The target is Four and a half LIM domains protein 2, variant 2, from Schistosoma, or possibly one domain of it.

Target sequence: MSDEVIVNANEQFNCSNCNLSLIGQKYILNDEKPYCVACYESKFSHTCELCKEKITCDSKDLSFKDKHWHERCFFCSVCQASLADKPFATKDNDLYCPECYDEKFSPRCDGCKKIFRAGSRKYEYKGSTWHEECFTCIECKQPIGAKSFVPKDDGVVCVPCYEEKYSQKCCKCNKVSEINLLSCST

Starting minibinder: QPFYYYPTETYFKAVPDGDTWIWRKYIITRFLVKNEDGEEEEVEITYVEDENGNLVIESVEVSQ

Predicted structure:
Amino acid sequence: MSDEVIVNANEQFNCSNCNLSLIGQKYILNDEKPYCVACYESKFSHTCELCKEKITCDSKDLSFKDKHWHERCFFCSVCQASLADKPFATKDNDLYCPECYDEKFSPRCDGCKKIFRAGSRKYEYKGSTWHEECFTCIECKQPIGAKSFVPKDDGVVCVPCYEEKYSQKCCKCNKVSEINLLSCST
Amino acid sequence: QPFYYYPTETYFKAVPDGDTWIWRKYIITRFLVKNEDGEEEEVEITYVEDENGNLVIESVEVSQ
């Protein structure tokens, strides 16, 4: 019990990689093994996708799809707004806030030239895309909506306008007759 | 903490039907799954609405 060597020698506490003494030093445990901060960061810290530097213990490590970023590097590629704790999108390994993502990559309405908001309905006709209110009949200028239509060279015509303008009608009152010299018969 | 943005899209494609054109409704949804190696994959499912108003899967695409 009074062995002087045992008392002094039993306080060995060394980095598991470089074997430097950790007595009185900061250290980090990994799988129950102690490491000095430098060895821990060299061996186990991930590399930031943006700046390509190690994510040291003084920064939060944000991860997505096995990629890692410093918290300070997790920002929109367009507006540089922080995306930490916020919704984000990715494309071609770049980060975007939802607004910049939509502005850059969302299709545009062929009528008003504005982007489609998230959740907006898109109406596609022959490769062009339209808001519901922008896909209008060339005759009455009203939105066609989800109704059928007839294509023409200069645009589209709703079915009511097509039948009225391009259909021959005879009625008992004051409608267009087939023959110019005949009156509408009752 | 990071919240991946998964927009669901609704769109209508015009298709010919005799002398007129009609609209066919499509819904596209996206989500992440983990594959057998533990890696995240994005799945995109395209649904089309049938004559009875039921959504039927038209396609499934997977990308990493």

Every structure and every verdict that follows comes from computation, with no affinity measured.

## Round 1: Y4M/Y11F

We begin with two binder tyrosines. Tyr4, in the N-terminal loop, rests on the target's Phe64, Phe88 and Ala89, while Tyr11, in the first strand, lies against the target's Lys122.

Predicted affinity hardly moves, so the starting design remains the running best. Met4 keeps both phenylalanines but loses Ala89, and Phe11 still meets Lys122. Neither hydroxyl seems essential.

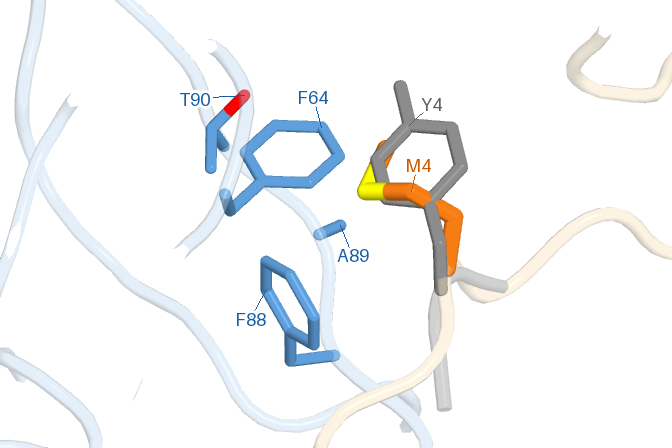
Y4M beside the target's Phe64, Phe88 and Ala89, with the old side chain gray, the new one orange and target residues blue. These views use one predicted model apiece and draw its polar contacts as dashes; the discussion ignores those that don't recur across predictions.

## Round 2: F3Y/D19S/L32Q

The binder's Phe3 leans on the target's Asp85 and Lys86 and shares a backbone hydrogen bond with Phe88. Asp19, in a loop, grazes target Val150, and Leu32, in the second strand, sits on target Phe64.

This variant is far less likely to bind, by the model, and we drop it. It has no reliable pose from which to read contacts. Polar glutamine may suit Phe64 poorly, but any of the three swaps could be responsible.

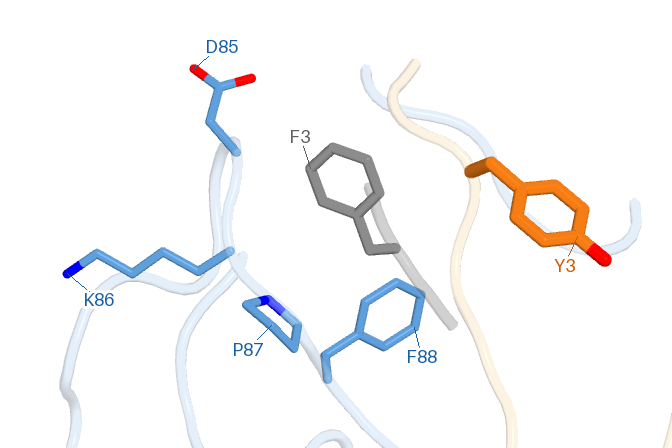
F3Y near the target's Asp85, Lys86 and Phe88, with the variant superimposed on the earlier pose.

## Round 3: F3S/V33R

Now the ring that Phe3 lays on Asp85 and Lys86 is removed. Binder Val33, in the second strand, has no lasting contact with the target.

The pair is predicted to be tolerated, with no gain, and the running best stands. Ser3 gives up the packing but keeps the backbone bond to Phe88, and Arg33 finds no steady partner. Position 3 apparently contributes mainly through its backbone.

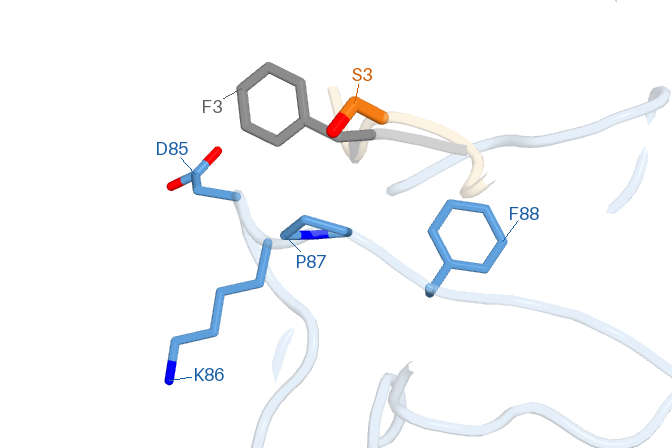
F3S alongside target residues Asp85 to Phe88.

## Round 4: F3S/Y11W/W21Y

F3S returns with two aromatic swaps. The binder's Tyr11 touches only Lys122. Its Trp21, in the second strand, covers the target's Tyr125, Lys126, Phe149 and Pro151 and pairs its backbone with Phe149.

The result is a better predicted binder, and all three swaps enter the running best. Trp11 spreads across the target's Lys122, Glu124 and Thr129, while Tyr21 keeps everything except Lys126. The broader ring at position 11 is a plausible source of the gain, although it isn't tested alone.

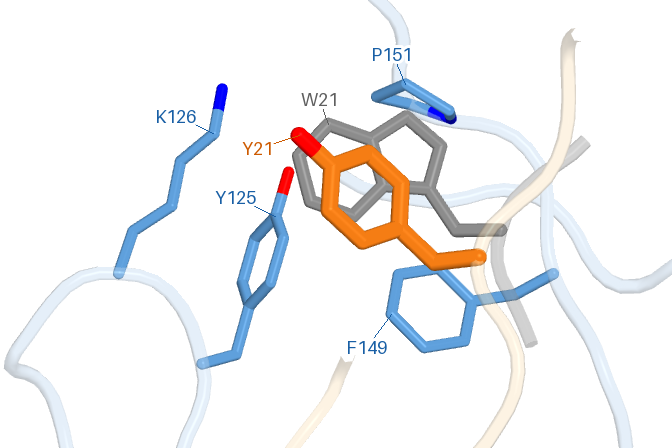
W21Y among the target's Tyr125, Lys126, Phe149 and Pro151.

## Round 5: L32M

Here a single swap changes the binder's Leu32, which rests on the target's Phe64.

Predicted affinity is essentially unchanged, and we keep leucine. Met32 touches both Phe64 and Lys65, so this spot appears to accept either flexible, nonpolar side chain.

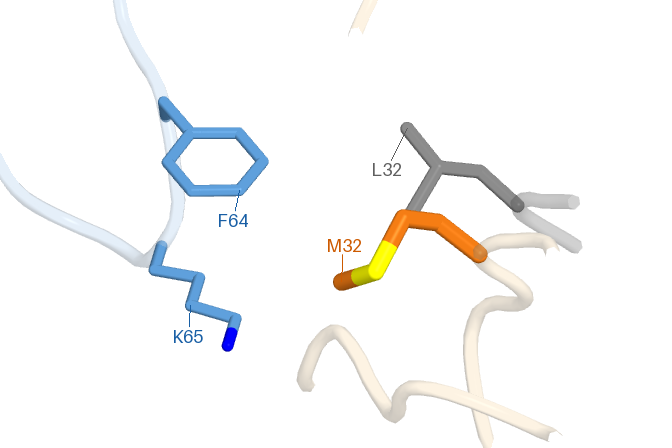
L32M next to the target's Phe64 and Lys65.

## Round 6: F12P/Y21M

The binder's Phe12, in the first strand, lies on the target's Arg121 and Tyr123 and makes backbone hydrogen bonds to Lys122 and Glu124. Tyr21 covers target Tyr125, Phe149 and Pro151.

These swaps are predicted to be severely damaging and are discarded. The model cannot place the variant with confidence. Proline lacks a backbone NH and fits strands badly, so it probably disrupts the pairing with the target, though losing either aromatic ring could also matter.

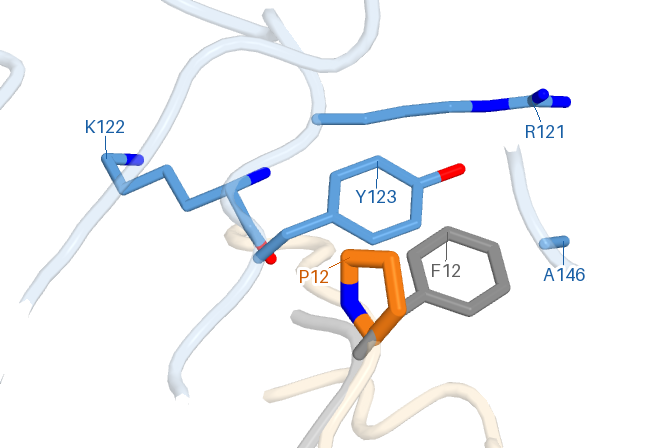
F12P overlaid on the earlier pose, near the target's Arg121, Lys122 and Tyr123.

## Round 7: T10I/K25L

Both of these binder positions are near the target's Arg121. Thr10, in the first strand, touches it and bonds to the backbone of Lys122. Lys25, in the second strand, brings its own positive charge close to the arginine.

Predicted affinity increases, giving us a new running best with both swaps. Ile10 makes the same contacts as threonine, and Leu25 has no steady target partner. Relief of charge repulsion is a likely explanation, and isoleucine may also sit better on the arginine's hydrocarbon stem. We can't separate the two.

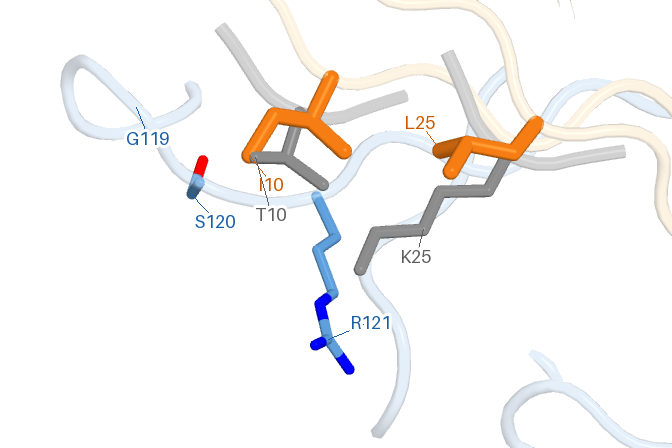
T10I/K25L with the target's Gly119, Ser120 and Arg121.

## Round 8: Y4P

We return to the binder's Tyr4, which contacts the target's Phe64, Phe88 and Ala89.

With proline here the design is more likely to bind, by the model, and it becomes the running best. Pro4 keeps both phenylalanines but not Ala89, and binder Ser3 loses a backbone bond to target Lys86. The contacts alone don't explain the gain. Methionine met the same two rings without a benefit, so proline may help by holding the loop in a suitable shape.

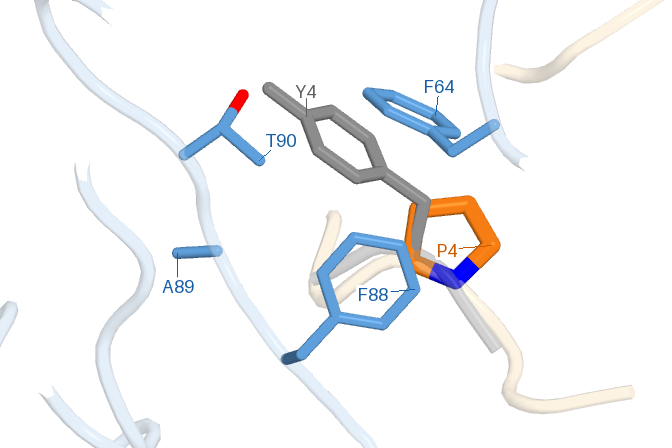
Y4P against the target's Phe64 and Phe88, with Ala89 and Thr90 also drawn.

## Round 9: Y5L/E42Y

In the running best, loop residue Tyr5 touches the target's Phe88, Ala89, Pro98, Tyr101 and Asp102, hydrogen-bonding to Asp102 and to the Phe88 backbone. Binder Glu42, in the third strand, forms a salt bridge with target Lys65.

Predicted affinity decreases sharply, and neither swap is kept. Leu5 retains only Pro98 and the backbone bond, while Tyr42 just brushes Lys65. The binder's Ser3, Leu32 and Glu40 lose contacts too. Removing a well-fitted ring and a charge pair together seems to loosen this whole side of the interface.

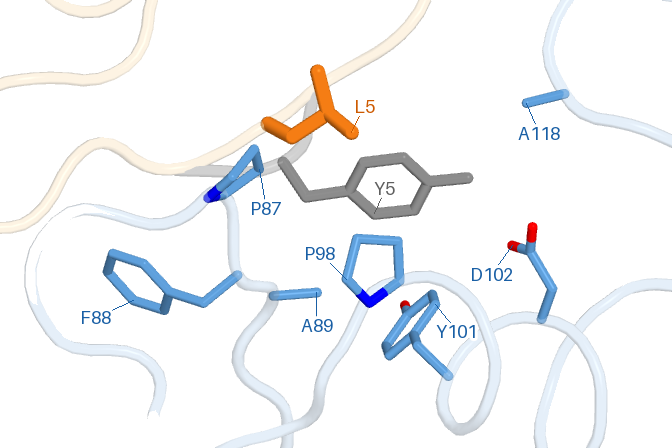
Y5L with the target's Phe88, Ala89, Pro98, Tyr101 and Asp102.

## Round 10: Q1R/Y21N/L32F

The binder's Gln1 skims target residues Asp61 to Ser63. Tyr21 lies on Tyr125, Phe149 and Pro151, with its backbone bond to Phe149, and Leu32 meets Phe64 and Lys65.

We get a much poorer predicted binder and set it aside. Arg1 and Phe32 make no lasting contacts, and Asn21 hardly reaches the target. Binder Trp23 also shifts, gaining Tyr125 but losing Tyr123, Phe135 and a bond to Gly145. Small, polar asparagine probably cannot replace a ring on this hydrophobic patch, though the other swaps may share the blame.

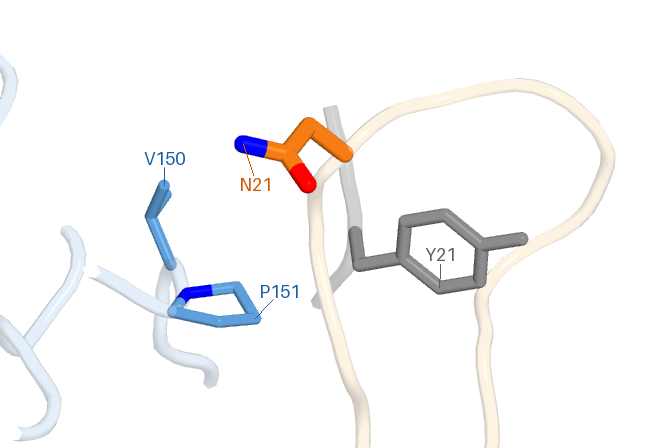
Y21N near the target's Val150 and Pro151, with the old binder superimposed on the new pose.

## Round 11: P4V/Y5I/L32M

The binder's Pro4 sits on Phe64 and Phe88, Tyr5 extends from Phe88 to Asp102, and Leu32 touches Phe64 and Lys65.

This combination is predicted to be damaging, so the running best holds. Val4 and Met32 preserve their predecessors' contacts. Ile5 touches the target's Pro87 and Pro98 and keeps the backbone bond, but no longer reaches Tyr101 or Asp102. As in round 9, an aliphatic side chain seems a poor substitute for tyrosine, and losing proline's rigidity may add to the cost.

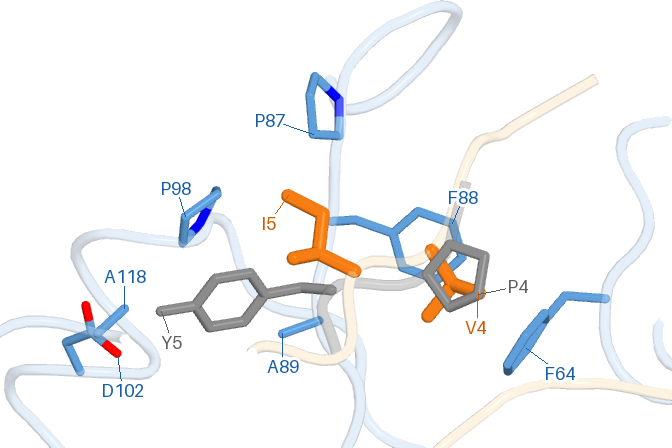
P4V/Y5I with the target's Phe64, Pro87, Phe88, Pro98 and Asp102.

## Round 12: K13F

Binder Lys13, in the first strand, makes only glancing contact with the target's Glu124.

The variant is neither a better nor a poorer predicted binder, and lysine stays. Phe13 does settle against Glu124, but a nonpolar ring on an acidic side chain evidently offers little.

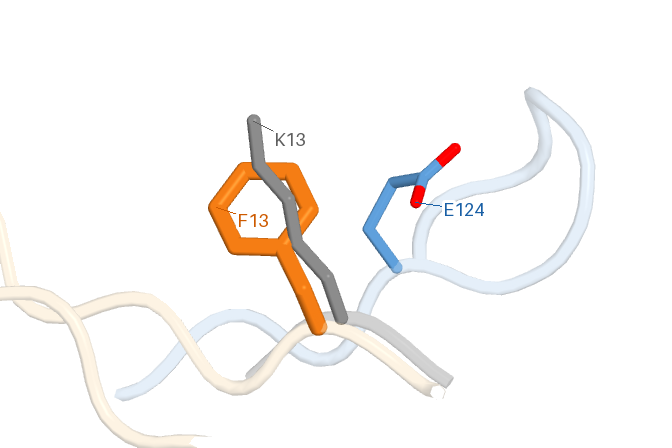
K13F beside the target's Glu124.

## Round 13: P7N/W11F

The binder's Pro7, in the N-terminal loop, grazes target Ala118, and Trp11 spans Lys122, Glu124 and Thr129.

By the model, binding becomes far less likely, and we leave both swaps behind. Asn7 rests on Ala118, while Phe11 reaches only Lys122. Binder Glu9 gains a salt bridge to Lys122, and Tyr5 trades Tyr101 for Pro87. Phenylalanine could stand in for tyrosine in round 1, but it seems too small to replace tryptophan. A floppier loop without Pro7 could also contribute.

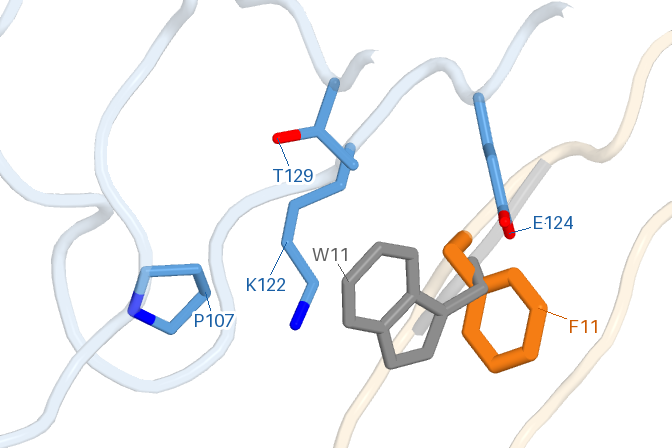
W11F with the target's Pro107, Lys122, Glu124 and Thr129.

## Round 14: T8V/D19P

These binder loop residues lie at the fringe, with Thr8 brushing the target's Gly119 and Asp19 brushing Val150 and Pro151.

Predicted affinity stays about level, as the running best carries on unaltered. Val8 and Pro19 make the same faint contacts, which suggests that little depends on these side chains.

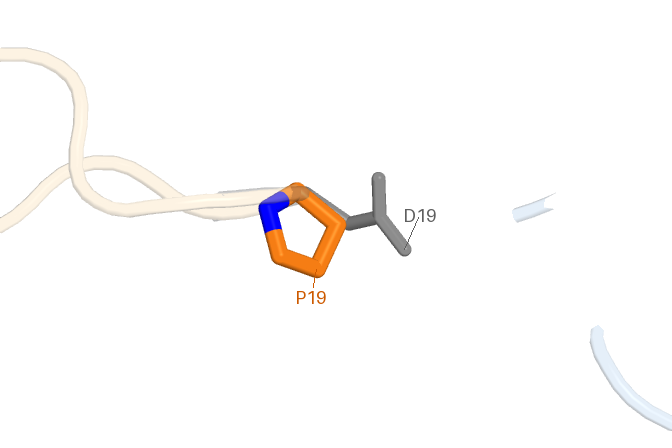
D19P, with no target residue near enough to be drawn.

## Round 15: P4S/A14E/E39L

Binder Pro4 rests on Phe64 and Phe88. Ala14, in the first strand, tucks against the target's Tyr125 and Phe149 and bonds to the Glu124 backbone. Glu39, in the third strand, is near the like-charged target Asp66.

Predicted affinity decreases, and none of these swaps goes forward. Ser4 scarcely touches the phenylalanines. Glu14 gains a bond to the Lys126 backbone but loses Phe149, while binder Tyr21 loses Tyr125 and Trp23 loses its bond to Lys147. Leu39 removes the like-charge pairing and Lys13 gains a salt bridge to Glu124, yet these apparently cannot offset polar residues at two aromatic patches.

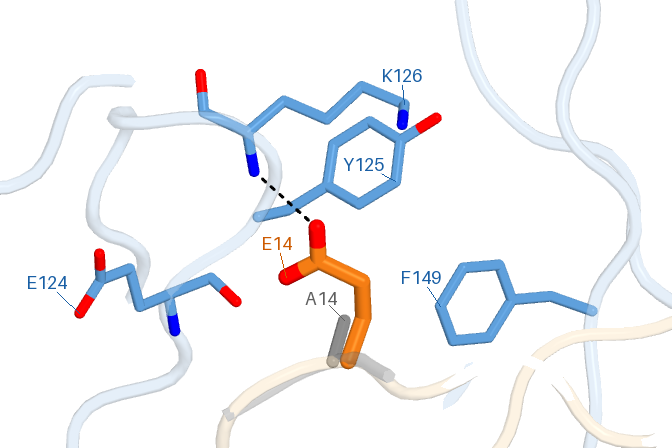
A14E among the target's Glu124, Tyr125, Lys126 and Phe149.

## Round 16: E9M/I10E

In the binder's first strand, Glu9 lightly touches target Lys122, and Ile10 lies on Arg121 while bonding to the Lys122 backbone.

The outcome is a far poorer predicted binder, which we discard. Met9 has no steady contact. Glu10 keeps the backbone bond but loses the packing on Arg121 and forms no salt bridge with it. Position 10 may favor a branched, strand-forming side chain over an opposite charge, though E9M clouds that reading.

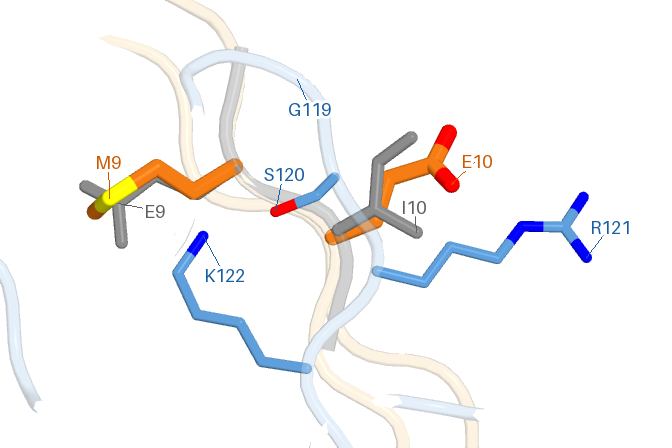
E9M/I10E beside target residues Gly119 to Lys122.

## What the target wants

The best design overall comes from round 8 and carries F3S/Y4P/T10I/Y11W/W21Y/K25L. It is a far better predicted binder than the start, with a confidently modelled interface.

Final sequence: QPSPYYPTEIWFKAVPDGDTYIWRLYIITRFLVKNEDGEEEEVEITYVEDENGNLVIESVEVSQ

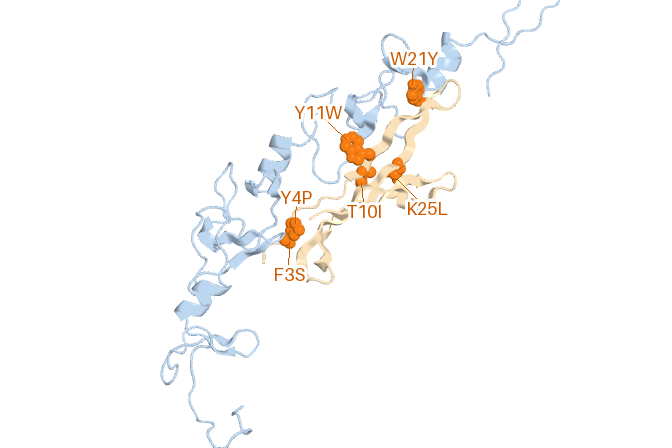
The final complex, with the target pale blue, the binder pale orange and side chains that differ from the start as orange spheres.

The predictions favor a binder whose first strand pairs with the target's Lys122 to Glu124 through the backbones of positions 10, 12 and 14. Along that strand they favor isoleucine on Arg121, a broad tryptophan at 11, phenylalanine at 12 and a small alanine at 14. The second strand supplies an aromatic at 21 for Tyr125, Phe149 and Pro151, and Trp23, never itself swapped, against Tyr123, Phe135 and Phe149.

At the target's Phe64 and Phe88, the model prefers proline at binder position 4, with Tyr5 reaching on to Tyr101 and Asp102. Leucine or methionine suits position 32, and Glu42 pairs with target Lys65. Positions 8, 13, 19 and 33 look permissive, as does serine at 3.

The predictions argue against proline in the pairing strand, smaller side chains at 5, 11 or 21, polar residues at 4, 10 or 14, and positive charge near Arg121. Most of these lessons come from combined swaps, and only Y4P earns a predicted gain on its own.